# Mutating a nanobody against the AP complex sigma subunit

The target is the eukaryotic AP complex subunit sigma: MAIKFFLMVNRQGQTRVAQYYTYTDVATRAADEAEIIRKCLARTEKQCSFIEYRTFKLVFRRYASLYFIIGCDEHENELAILEFIHMAVETLDQYFDGVSELDIMFNIEKAHFILDEMLSNGEIVETNKTRILAPVRVIDRSDKLSS

The starting nanobody, numbered sequentially along its chain, is: QVQLVESGGGLVQAGGSLRLSCAVSGRTVSKYSMGWFRQAPGKEREFVAGIKRKNGLTYVADSAKGRFTISRDNAKNSVYLQMDSLKPEDTALYYCAAREKRSLLSIGEEDYFDYWGQGTQVTVSS

All structures and outcomes here are computed predictions, not experimental measurements.

## Mutant 1: L105W

L105W, in CDR3, is predicted to be neutral. The leucine lies against target Y63 and H86, while the tryptophan reaches target R61 and adds a hydrogen bond to H86. The Y63 contact goes, as does the salt bridge from binder K101 to target D97, so the changes may simply cancel. The starting design stays.

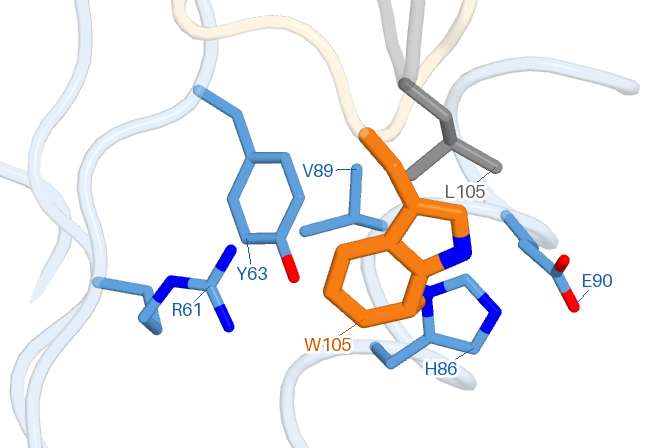
L105W near target R61, Y63 and H86, with the old side chain in gray, the new one in orange and target residues in blue. Dashes in these pictures mark polar contacts in a single prediction; the description keeps to bonds found in a majority of the models.

## Mutant 2: K52L, L104Y, E109W, Y112N

This combination ranks worse than the starting design, and the model cannot place it reliably. In CDR2, K52 forms a salt bridge with target D103 and a hydrogen bond to the backbone of target F96; leucine can do neither. In CDR3, tyrosine adds bulk where L104 nestles against target Y63, V89 and D93, while E109 and Y112 have little contact to lose. The lysine is a reasonable suspect, but it is not tested alone.

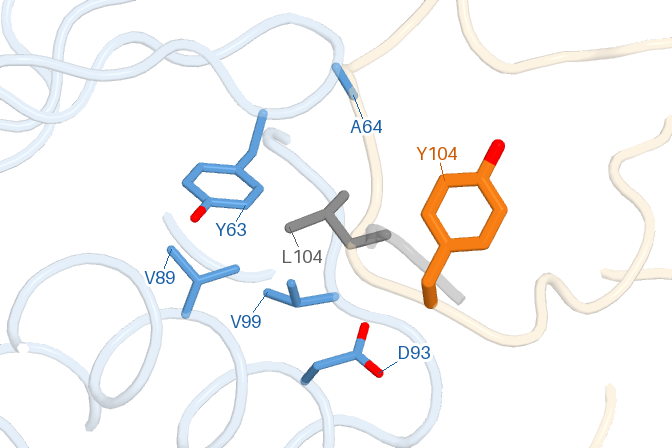
L104Y laid onto the earlier pose, near target Y63, V89 and D93.

## Mutant 3: R102L, L105Y, E109M, E110K

These CDR3 mutations give a predicted loss, with no dependable binding geometry. E110 pairs with target R11 and R62, so lysine would put a positive charge beside arginines, a plausible source of the penalty. Tyrosine also replaces the leucine next to target Y63 and H86. Binder R102 and E109 are scarcely engaged at this stage.

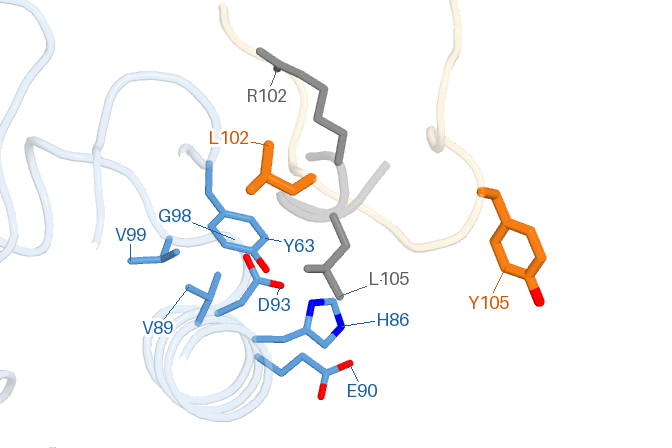
R102L and L105Y superposed on the earlier pose, with target Y63, H86 and D93.

## Mutant 4: K54L, R99L, L104I, E110F

The result is a poorer predicted binder whose placement is uncertain. Phenylalanine cannot keep the E110 salt bridges, and K54L removes a positive charge in CDR2 beside target D97. Binder R99 only grazes the target, and L104I changes the branching of a contacting side chain. Trading charged residues for hydrophobic ones may suit this polar surface badly.

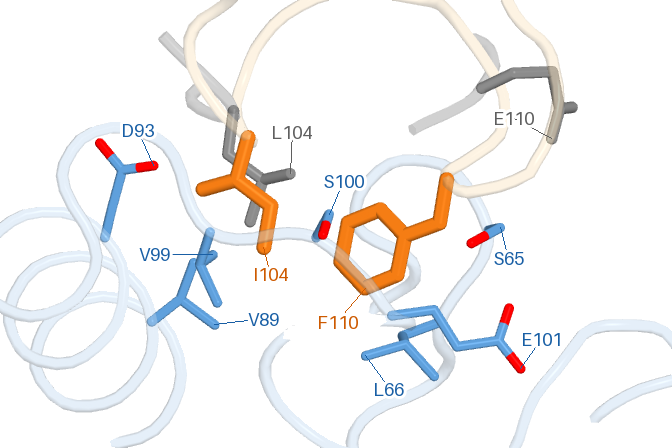
L104I and E110F, with target V89, D93, S100 and E101.

## Mutant 5: D111G

On the starting design, D111G is predicted to be deleterious, and the pose becomes unreliable. This CDR3 aspartate has no persistent partner on the target, so the contacts do not explain the result. Glycine may alter the loop's preferred shape.

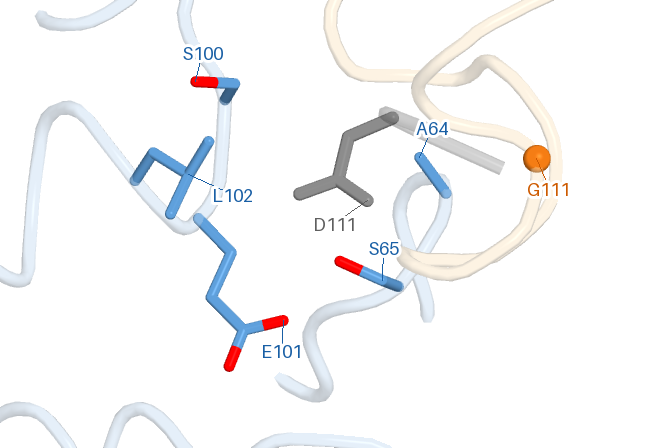
D111G laid onto the earlier pose, near target A64, S100 and E101.

## Mutant 6: Y59T, R99E, G108Q, F113Y

We expect a weaker binder from this set, for which no convincing pose emerges. Y59, in CDR2, hydrogen-bonds to target D103 and N107 and rests against D103 and F106; threonine may be unable to reproduce that. The other positions, in CDR3, are peripheral, although a charge reversal or the loss of a glycine could reshape the loop.

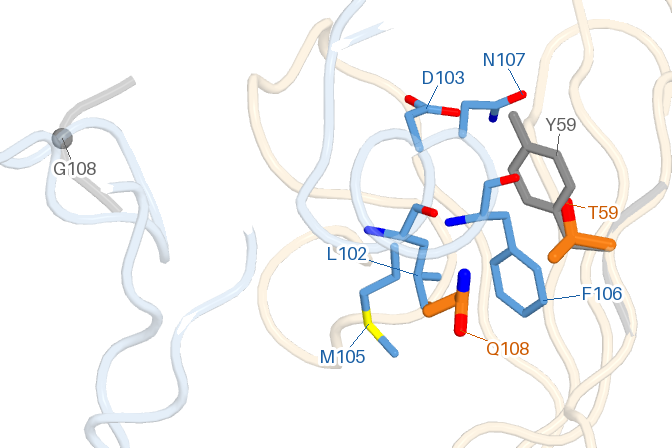
Y59T and G108Q on the earlier pose, with target D103, F106 and N107.

## Mutant 7: T58I, L104T

This pair brings a predicted gain and becomes the best design so far. Threonine at 104 exchanges the leucine's contacts with target Y63, V89 and D93 for a hydrogen bond to D93, and binder L105 now reaches V89. A small hydroxyl-bearing side chain is a sensible neighbor for a carboxylate. Position 58, in CDR2, has no lasting target contact before or after, but an indirect contribution cannot be excluded. Both mutations carry forward.

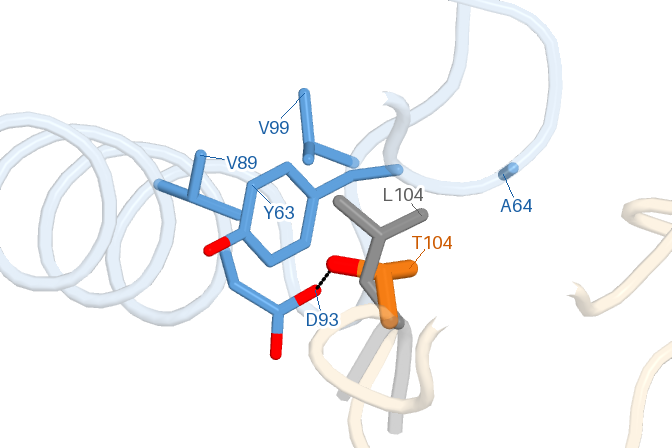
L104T among target Y63, V89 and D93.

## Mutant 8: R102Y, L105Y, E110Q, Y112S

Against the new best design, this mutant ranks worse, and its docking is unresolved. Glutamine lacks the charge for the E110 salt bridges to target R11 and R62. Serine removes the ring of Y112, which now lies along target G98, V99 and S100 and hydrogen-bonds to the G98 backbone. Tyrosines replace L105, seated against target Y63, H86, V89 and E90, and binder R102, which brushes target D93. Any of these could matter.

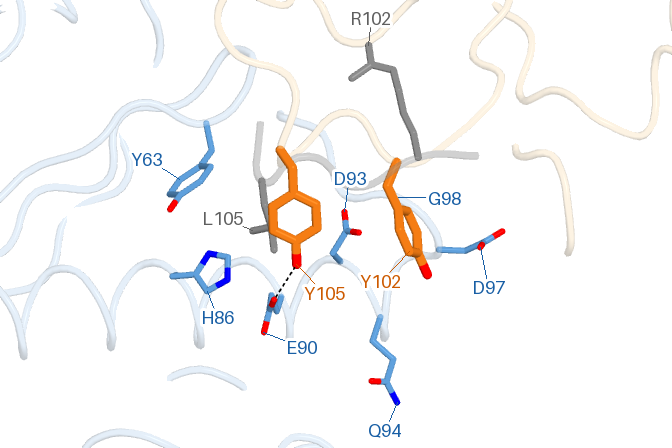
R102Y and L105Y, with target Y63, H86, E90 and D93.

## Mutant 9: Y59N, L105I, I107L, D111E

The predicted effect is neutral, so the T58I/L104T design stays. Asparagine at 59 keeps the hydrogen bonds to target D103 and N107 and the contact with F106, suggesting that an aromatic ring is not essential there. Isoleucine at 105 sits more loosely than leucine, and binder positions 107 and 111 remain marginal. The pose shifts, and CDR2 may compensate: K54 and N55 gain hydrogen bonds to target D97 and Y95, and L57 meets target F96.

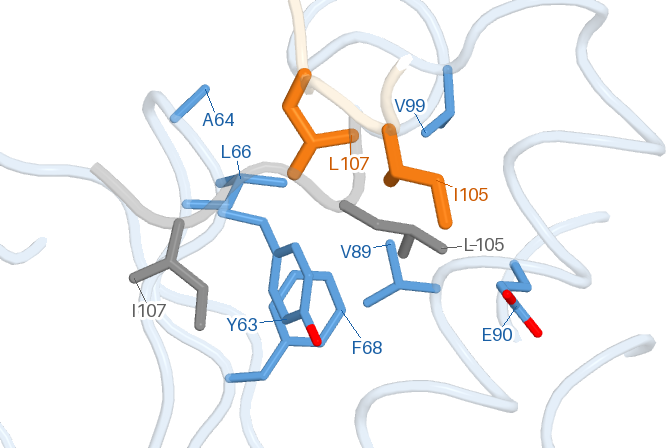
L105I and I107L near target Y63, A64 and V89.

## Mutant 10: E109D

E109D alone produces a predicted loss and leaves the binding mode in doubt. The glutamate only skims target R62 and A64, and aspartate keeps its charge while shortening its reach. Such faint contacts offer no clear explanation.

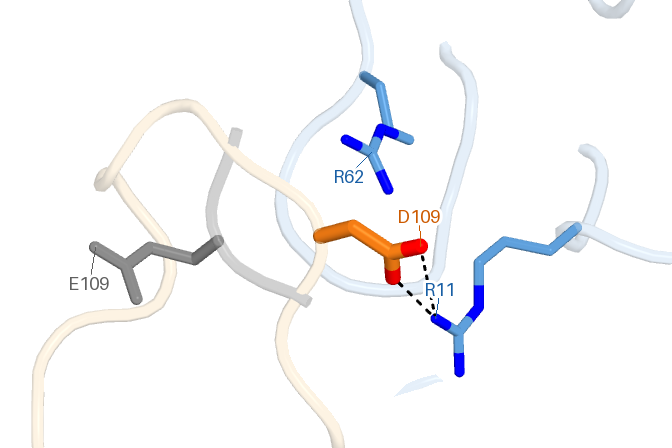
E109D with target R11 and R62.

## Mutant 11: D111G

Added to T58I and L104T, D111G is predicted to be beneficial and gives the best design so far. Neither aspartate nor glycine holds on to the target, but the nanobody moves. Binder R102 gains a salt bridge to target D93, N55 hydrogen-bonds to the backbone of target Y95, and L57 settles against target F96. In exchange, framework F47 leaves target L102, and binder L105 leaves target Y63 and V89.

The same mutation ranks worse in mutant 5, so its effect depends on the background. Perhaps a freer CDR3 helps only when the neighboring sequence supports another arrangement.

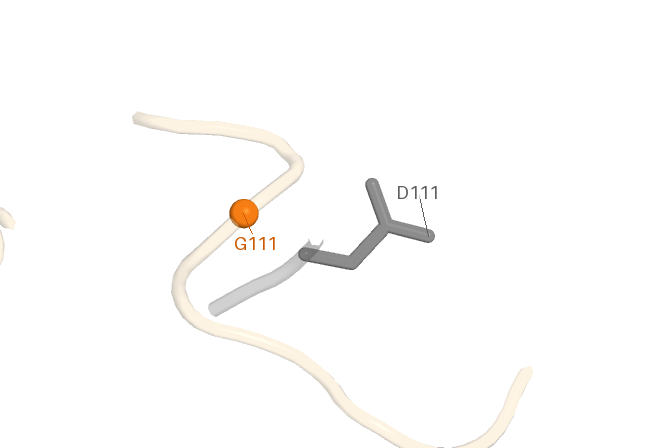
D111G with the old binder laid onto the new pose, and no target residue close enough to draw.

## Mutant 12: R53L, R102S

This mutant ranks far worse than the best design so far, with no trustworthy pose. R53, in CDR2, forms a salt bridge with target D97, while binder R102 pairs with target D93 and leans against D97. Neither leucine nor serine can complement those carboxylates. The size of the predicted loss suggests that this acidic patch anchors the pose, though it does not tell us which arginine matters more.

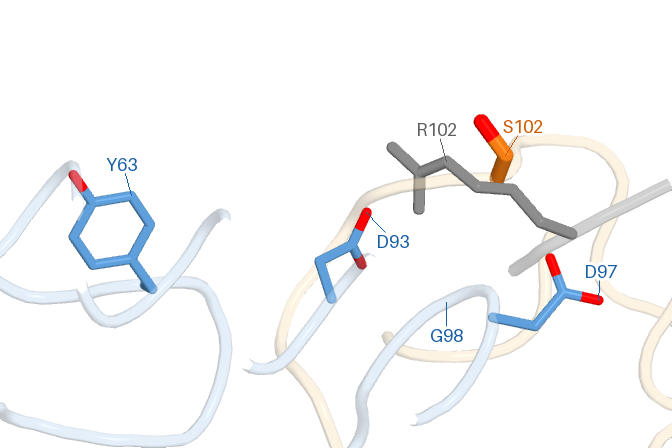
R102S with target Y63, D93, D97 and G98.

## Mutant 13: S103W, I107L

These CDR3 mutations make a much poorer predicted binder that the model fails to position convincingly. Binder S103 has only glancing contact with target D97 and G98, and binder I107 with target L102, so lost contacts explain little. I107L is tolerated within mutant 9, which casts suspicion on the bulky tryptophan, but the background there is different.

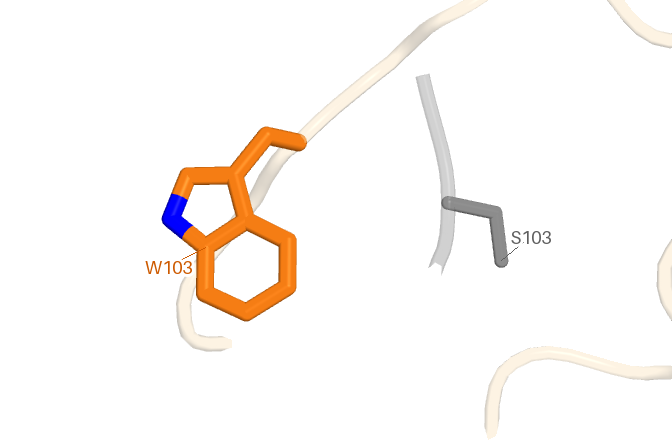
S103W laid onto the earlier pose, with no target residue near enough to show.

## Mutant 14: Y32L, L57F, L105E, G108A

This set is expected to give a stronger binder and becomes the best design so far. The clearest change is in CDR2, where L57 contacts target F96 and N107 but phenylalanine lies against Y95 and F96, a natural match for an aromatic patch. R53 also draws against target D97, while N55 loses its hydrogen bond to target Y95 and binder S106 parts from target L102.

Position 32, in CDR1, stays off the interface, and positions 105 and 108 remain at its fringe. L57F is the likeliest contributor, but no mutant isolates it, and all of these mutations carry forward.

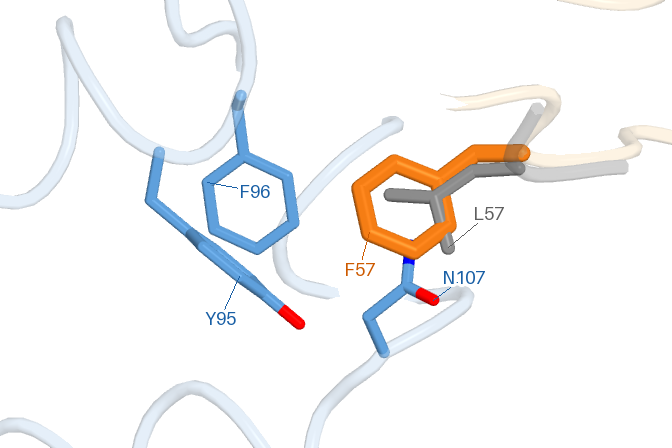
L57F beside target Y95, F96 and N107.

## Mutant 15: K31R

K31R is predicted to make essentially no difference and is not kept. It preserves the charge at a CDR1 position where neither side chain makes a sustained contact with the target.

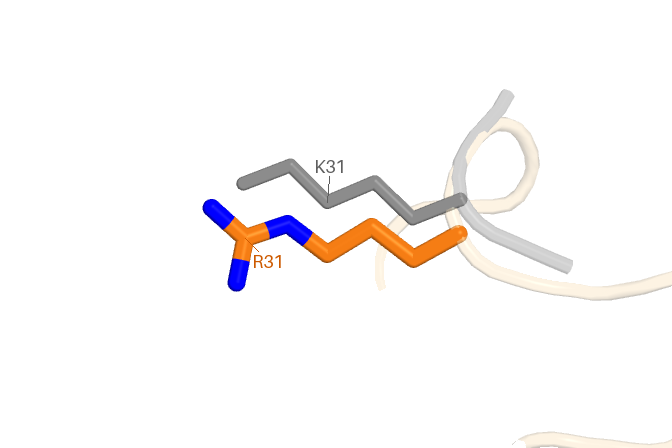
K31R, with no target residue close enough to draw.

## The final design and what the target favors

The best design overall is mutant 14, carrying Y32L, L57F, T58I, L104T, L105E, G108A and D111G: QVQLVESGGGLVQAGGSLRLSCAVSGRTVSKLSMGWFRQAPGKEREFVAGIKRKNGFIYVADSAKGRFTISRDNAKNSVYLQMDSLKPEDTALYYCAAREKRSTESIAEEGYFDYWGQGTQVTVSS

It ranks far better than the starting design, although its predicted interface is only moderately confident.

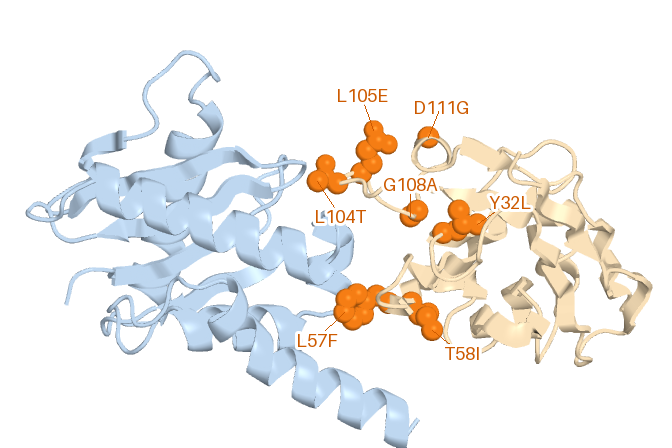
The final complex, with the target in pale blue, the binder in pale orange and side chains that differ from the start as orange spheres.

The predictions favor positive charges facing the target's aspartates: binder K52 to D103, R53 to D97, and R102 to D93. K52 also hydrogen-bonds to the backbone of target F96 and G98.

Around these, they favor an aromatic at binder 57 against target Y95 and F96. Binder 59 suits a side chain that can both contact and hydrogen-bond: tyrosine covers target L102, D103 and F106 and bonds to D103, and asparagine is tolerated in an earlier background. A small residue appears to suit binder 104, where threonine ends up against target Y63, A64 and G98. Glycine at 111 is favored only in the T58I/L104T background.

The predictions argue most strongly against removing R53 and R102 together, and against S103W combined with I107L. Even lightly contacting CDR3 positions deserve care, as E109D shows, and each mutation is best judged in the sequence that will carry it.